# Editing a nanobody against a DUF4258 protein

The target is a DUF4258 domain-containing protein from Anaerovibrio: MDIEHIKQRCRDGLIAMSLHVEKRMVDRQITRKEIVEVILQGEIIEEYPNDWPHPSCLIFGCTINGRYLHVVVAIEPLLLRLVTVYEPDPEIFPDMKHRRKE

We start from this nanobody: QVQLVESGGGLVQAGGSLRLSCAASRRSSRISGMAWFRQAPGKEREFVAKIDFGDSSTTYGDSVKGRFTISRDKGKNTVYLQMDSLKPEDTAVYYCAARKKPDDSYDYKDFDYWGQGTQVTVSS

Co-folded model of the target and the binder:
Amino acid sequence: MDIEHIKQRCRDGLIAMSLHVEKRMVDRQITRKEIVEVILQGEIIEEYPNDWPHPSCLIFGCTINGRYLHVVVAIEPLLLRLVTVYEPDPEIFPDMKHRRKE
Amino acid sequence: QVQLVESGGGLVQAGGSLRLSCAASRRSSRISGMAWFRQAPGKEREFVAKIDFGDSSTTYGDSVKGRFTISRDKGKNTVYLQMDSLKPEDTAVYYCAARKKPDDSYDYKDFDYWGQGTQVTVSS
């Protein structure tokens, strides 16, 4: 997957979010602005090329205010679909980026 | 290939408790979350509980909220389901499931790995 392609769709405003995902964003106190910031400054840290119906990836980045987020997007033919977003748990990602082995 | 092994099922009287466990046997770094589903004869698998490993968040099915608690060992791919205040309608085969991608879904079709199940029987 190409991070620059993902960033360009993000710049073009081509990000879809379902009502379910929007509710989870409210519960986690994460805004659309923060998600965009993370994607535009972020990097792909995991790929799921065999996901159905479209491949997806995990993007790691930091908001302008220094908040670390993980954003999962599916790459559809014409847009990005937000799958989930959360603040990574240090127990799983000690450096916010790489999964703890074992 | 991830293998999931459930344990802790059995027979218990209504009002009692059981604790199920599920361990992933190898390459646990490929798992972003684990869940419990259950299936009674003639019914579709029903979501029970999930824990997402990315942020440690938990989600419960409506029929078990307040009675069941999902948890995991710190830094490991072993999860537990504490089942309290058990009712006869909780009788089912309980399946552990795991997924590779972080996802908010609780649809069983979105889980990649499955255990063989453990029977829980709650008598009146």

Every structure and binding verdict here is a computed prediction, not a measurement. Numbering is sequential along each chain, with no antibody scheme.

The binder's CDR3 lies across the target's strands. Its K101 pairs with target D51, P102 rests against target Y48, V72 and Y86, and D104 reaches target R24, R28 and T84. In CDR2, D55 pairs with target R28, while G54 and S56 hydrogen-bond to target D89. The CDR1 backbone meets target R99. Each mutant is built on and compared with the best design so far, the reference.

## Mutant 1

With S32->D, D52->P and K101->V, the binder ends up with far worse predicted binding. The model cannot place it reliably. Binder S32 and D52 only graze the target, whereas K101 lies along target Y48 and V72 and pairs with D51. Valine lacks that reach and charge, a plausible cause, though not an isolated one.

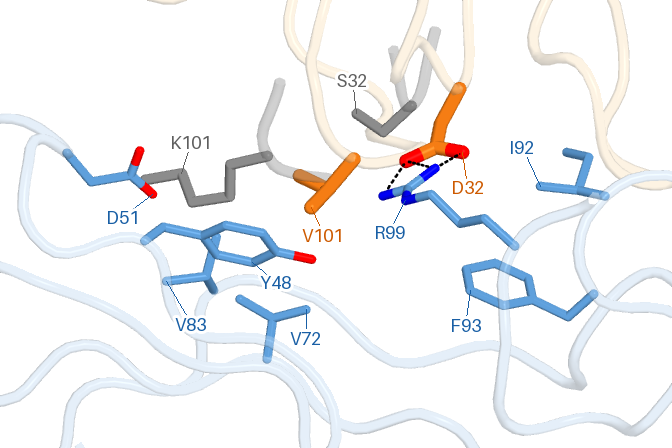
K101->V and S32->D, old side chains gray and new orange, with target residues including Y48, D51 and R99 in blue. Here and below, any dashes link polar atoms that lie close in one sampled model; only those that persist from model to model count as bonds in the text.

## Mutant 2

The K109->E edit seems to do nothing to predicted binding. Neither side chain at this CDR3 position holds a target contact. Binder F53 slips off target I92 at no evident cost, and the reference stays.

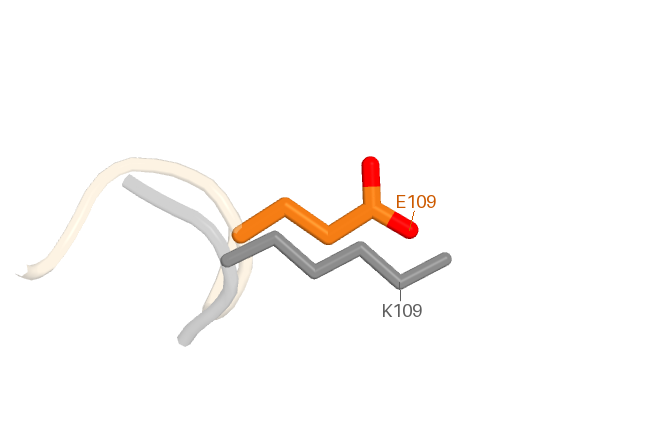
K109->E, with no target residue near enough to draw.

## Mutant 3

Against the reference, the K101->L and P102->Y mutant is predicted to bind far worse. No dependable pose emerges. Leucine cannot keep the salt bridge to target D51, and tyrosine may be too large for proline's place against target Y48, V72 and Y86.

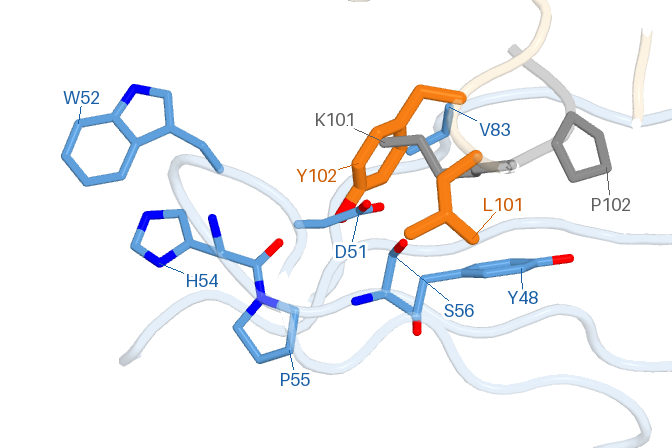
P102->Y and K101->L laid onto the reference pose, near target Y48, D51 and W52.

## Mutant 4

Edit the binder by S29->R and P102->V, and it is expected to bind much less strongly. Its placement becomes uncertain. Binder S29 bonds to target R99 through its backbone, as arginine could in principle, so I suspect the loss of proline's ring, which constrains CDR3.

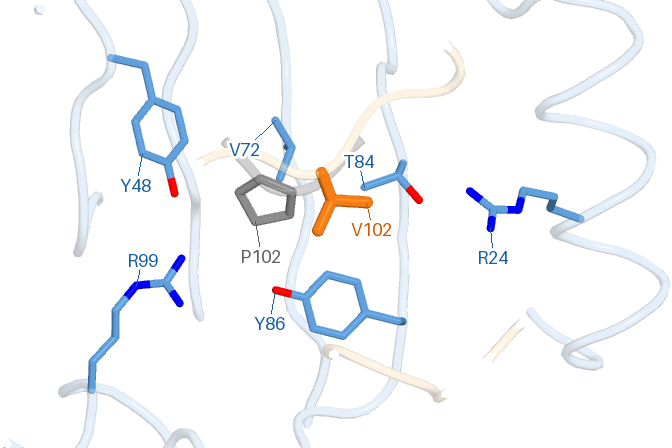
P102->V among target residues including Y48, V72 and Y86.

## Mutant 5

As for I31->R, Y106->P and K109->E, predicted binding ends up better. All three carry forward. In CDR3, P106 settles against target H20, where tyrosine has no lasting contact, and E109 stays free. In CDR1, position 31 gives up its backbone hydrogen bond to target R99, while neighboring R30 gains contact with R99 and a salt bridge to target E46. Binder F53 leaves target I92, and binder K101 leaves target V72. Since K109->E is neutral alone, the gain probably lies with one or both of the others.

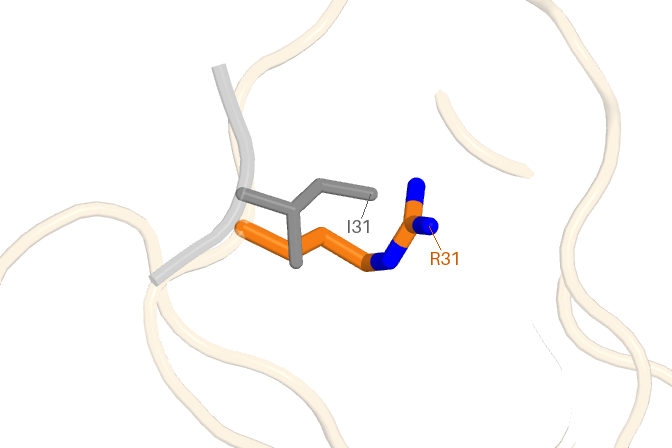
I31->R, with no target residue within drawing range.

## Mutant 6

The R30->F and T59->G edits seem to hurt predicted binding. Phenylalanine loses arginine's contacts with target E46 and R99, and glycine loses a faint touch on target R24. Binder R31 gains a backbone bond to target R99 but brings like charges together, and binder D52 loses its salt bridge to target R28. Either edit could be responsible.

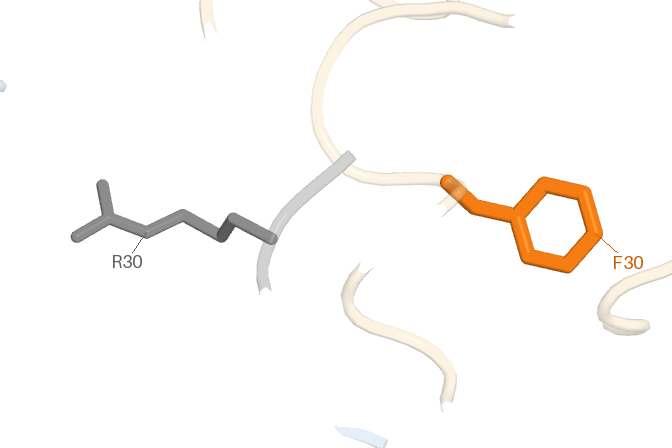
R30->F, with the old binder laid onto the new pose and no target residue close enough to draw.

## Mutant 7

Set beside the reference, G54->Y with P102->Y and D110->K is predicted to bind far worse. The model finds no convincing arrangement. Binder D110 has no stable contact to lose, but tyrosines could crowd P102's site or disturb the backbone bond from binder G54 to target D89.

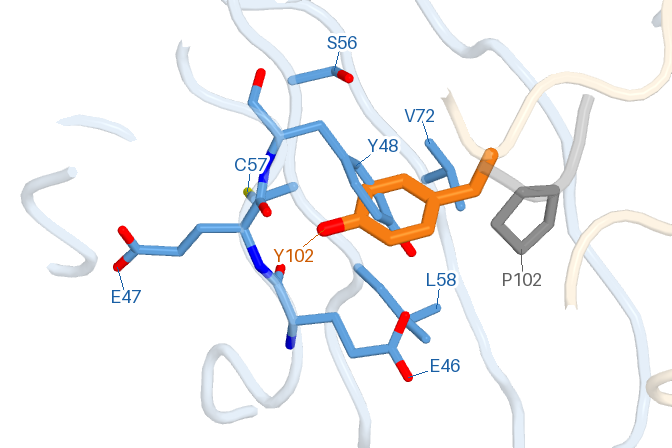
P102->Y laid onto the reference pose, near target Y48, S56 and V72.

## Mutant 8

Given S56->L, K101->F and D104->L, the binder is expected to hold the target much less strongly. Its pose is unresolved. These edits strip out the polar groups that meet target D89, D51, R28 and T84, and hydrophobic bulk apparently cannot substitute.

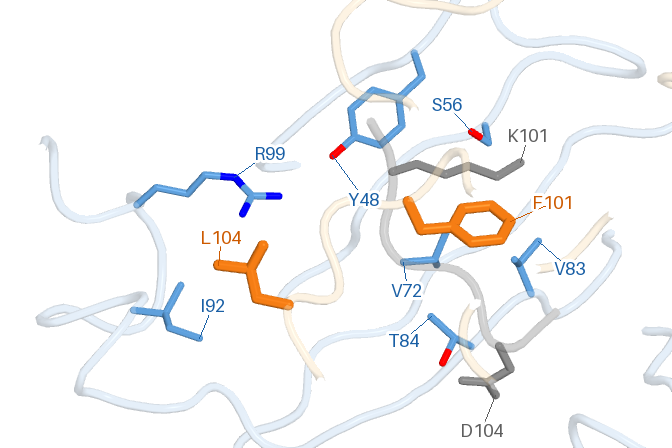
K101->F and D104->L, with target Y48, V83 and T84 among the residues drawn.

## Mutant 9

With D52->Y, S56->R and D104->N, modelled binding ends up far worse. There is no trustworthy pose to inspect. In the reference, both aspartates pair with target R28 and the serine bonds to target D89. Removing negative charge while adding an arginine probably suits this basic patch poorly.

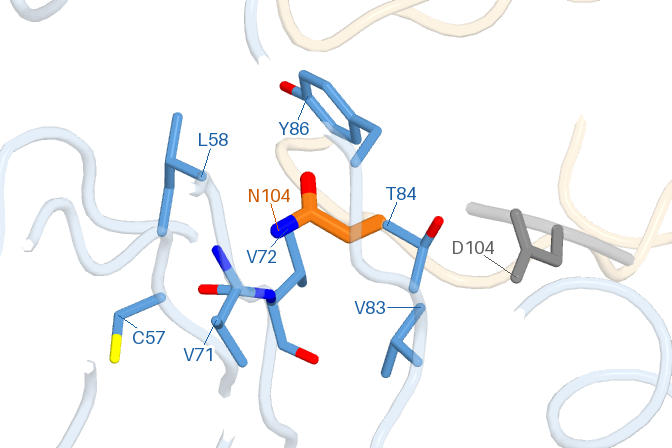
D104->N laid onto the reference pose, near target V83, T84 and Y86.

## Mutant 10

The S32->Q, D103->M and D104->Y edits seem to hurt predicted binding badly. The binder no longer docks convincingly. Its S32 only brushes target R99, but D103 leans on target V83, and D104 is held by target H20, R24, R28, V83 and T84. Tyrosine seems unlikely to fit such an enclosed site.

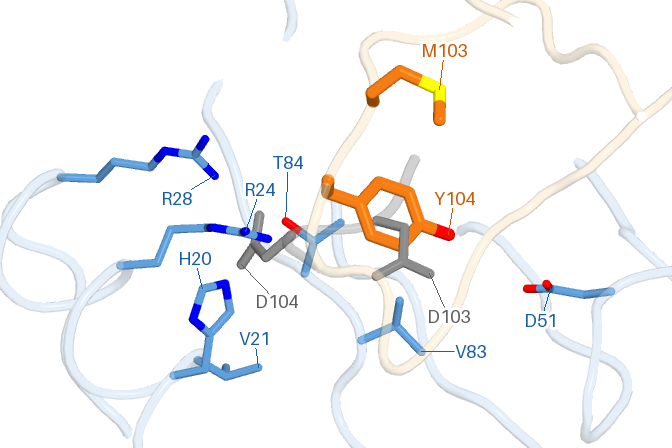
D104->Y and D103->M near target R24, R28, V83 and T84.

## Mutant 11

Compared with the reference, the G54->P and T58->N mutant is predicted to bind better. Both CDR2 edits carry forward. P54 keeps the backbone bond to target D89 and adds a nonpolar ring against target Y86 and F93, while N58 comes just within reach of target R24. Binder R30 loses target R99, and binder S57 its bond to target R28. Proline's fit against the aromatics is the likelier benefit, though it is not tested alone.

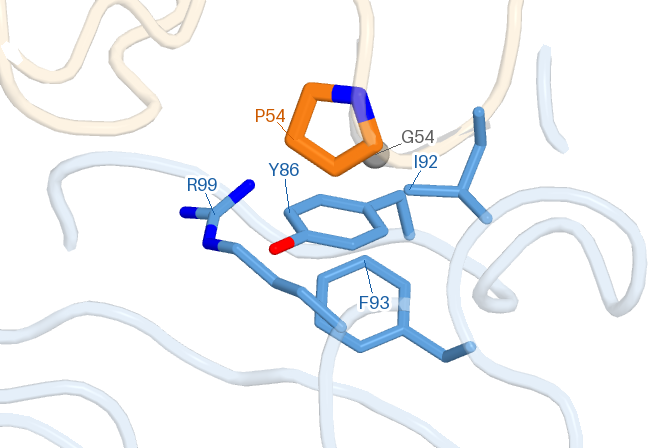
G54->P beside target Y86, I92, F93 and R99.

## Mutant 12

If we make D103->V and D104->E, the binder is predicted to bind much less strongly. No reliable pose remains. Glutamate keeps the charge, but its extra methylene may misalign the bonds to target R28 and T84. Branched valine could also distort the loop against target V83.

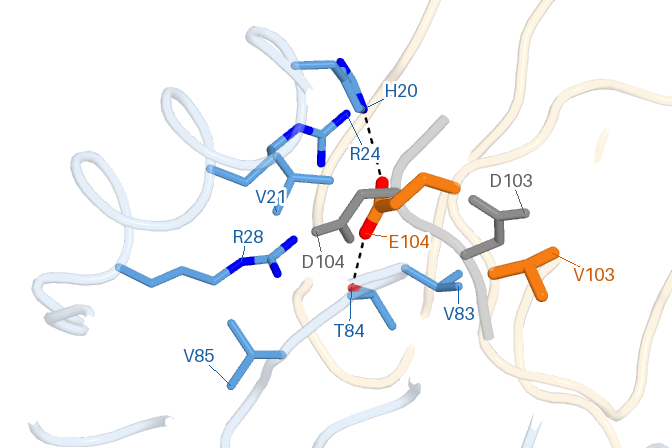
D104->E and D103->V near target R24, R28, V83 and T84.

## Mutant 13

As for S57->D and P102->F, computed binding ends up far worse. The model cannot settle on a placement. Binder S57 hydrogen-bonds to target R24, which aspartate might also manage, so my suspicion falls on the aromatic ring forced between target Y48, V72 and Y86.

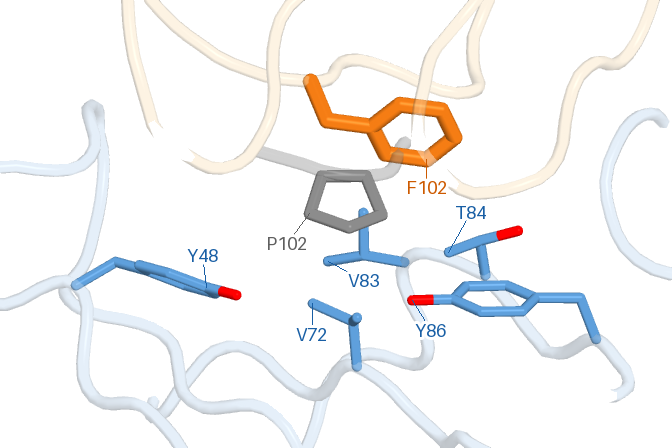
P102->F among target residues including Y48, V72 and Y86.

## Mutant 14

The S32->T and D52->E edits seem to hurt predicted binding severely. In the reference, binder S32 now hydrogen-bonds to target R99, and binder D52 skims target R28. Each edit adds only a carbon, suggesting tight geometry at one site or both, but without a credible pose I cannot say which.

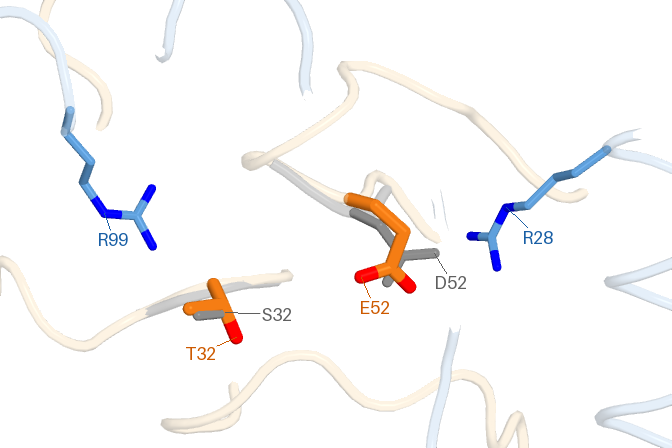
D52->E and S32->T with target R28 and R99.

## Mutant 15

Weighed against the reference, T59->V is predicted to bind better. It carries forward. Threonine at this CDR2 position only grazes target R24, whereas valine sits against it. Swapping hydroxyl for methyl probably suits the arginine's aliphatic stem, a contact glycine cannot offer in mutant 6.

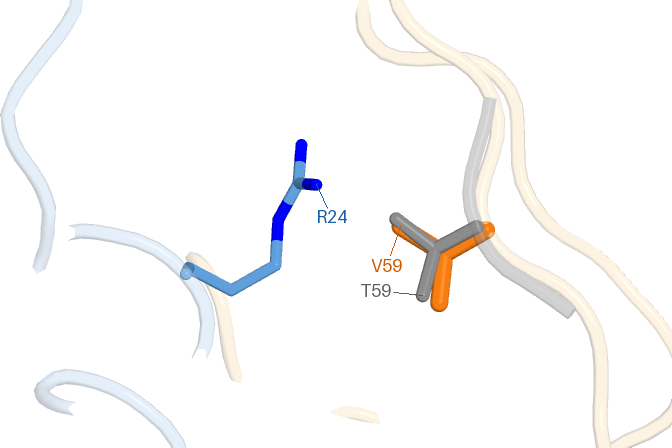
T59->V beside target R24.

## Mutant 16

Edit the binder by R31->I, P54->G and K100->R, and it is expected to bind much less strongly. Glycine keeps the bond to target D89 but loses target Y86 and F93. Binder position 31 still only brushes target R99, and position 100 remains without a lasting contact. Binder S32 loses its bond to R99, while binder S57 gains one to target R28. The lost packing may matter, but the edits are confounded.

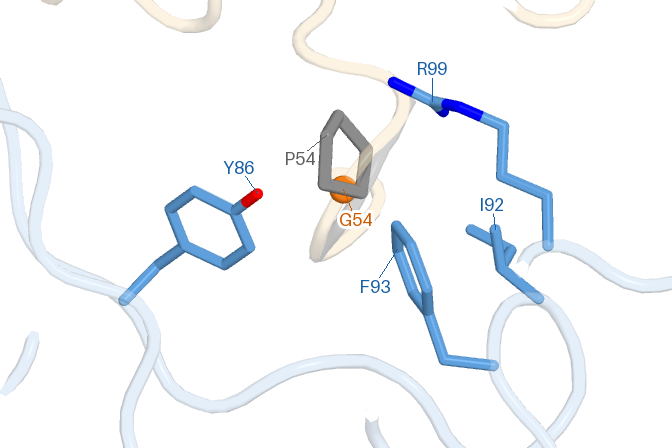
P54->G beside target Y86, I92, F93 and R99.

## Mutant 17

With R30->W and P106->H, predicted binding ends up far worse. Tryptophan loses a marginal contact with target Y48, while histidine still meets target H20. Binder R27 reaches target E102, and binder R31 gains a backbone bond to the like-charged target R99. Hydrogen bonds from binder S32 to target R99 and binder K101 to target S56 disappear, so the cost may lie in rearranged loops.

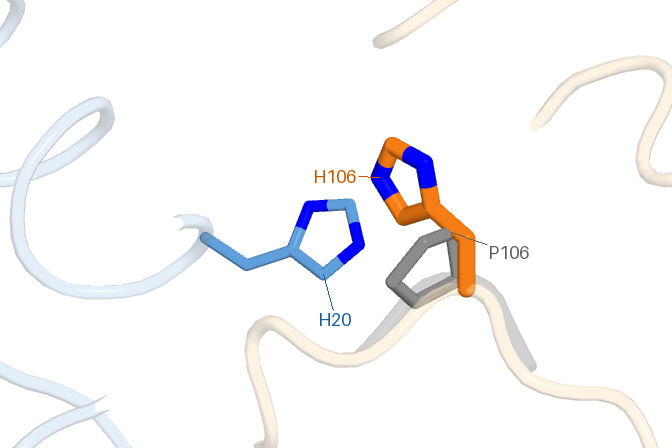
P106->H beside target H20.

## Mutant 18

The R31->I edit seems to hurt predicted binding greatly. Both residues make only glancing contact with target R99, so the contacts do not explain it. Still, this isolates binder R31 as important, and the same reversal could account for mutant 16.

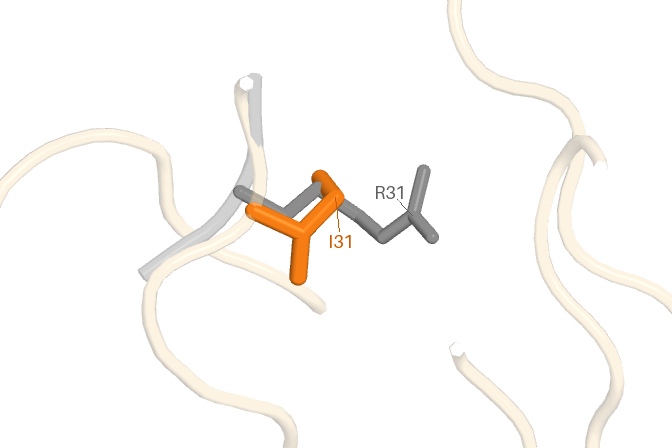
R31->I, with no target residue close enough to show.

## The final design and what the target wants

The best design is mutant 15, carrying I31->R, G54->P, T58->N, T59->V, Y106->P and K109->E: QVQLVESGGGLVQAGGSLRLSCAASRRSSRRSGMAWFRQAPGKEREFVAKIDFPDSSNVYGDSVKGRFTISRDKGKNTVYLQMDSLKPEDTAVYYCAARKKPDDSPDYEDFDYWGQGTQVTVSS

It is predicted to bind far better than the start, with moderate confidence in the modelled interface.

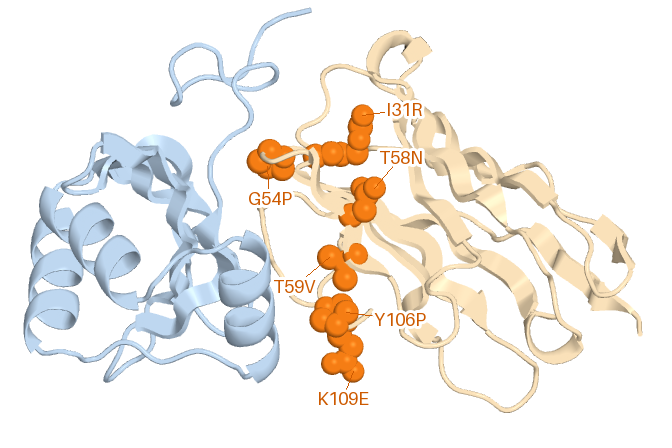
The final complex, target pale blue and binder pale orange, with side chains that differ from the start as orange spheres.

The predictions favor short acidic side chains at binder positions 52, 55 and 104, facing the target's R24 and R28 patch, and a long basic one at 101 for target D51. Small polar binder residues S32, S56 and S57 supply hydrogen bonds to target R99, D89 and R24, respectively.

Around these, they favor compact nonpolar binder residues: P102 against target V72 and Y86, P54 against target Y86 and F93, P106 against target H20, and V59 against target R24. Arginine is favored at binder 31 for reasons that remain unclear. Only V59 and R31 have their benefit shown by single edits.

The predictions argue against replacing anything from binder K101 to D104, especially with bulky aromatics, or altering binder S32 and D52. Those edits always come in combinations, but every mutant containing one is predicted to bind far worse, even when the charge is preserved.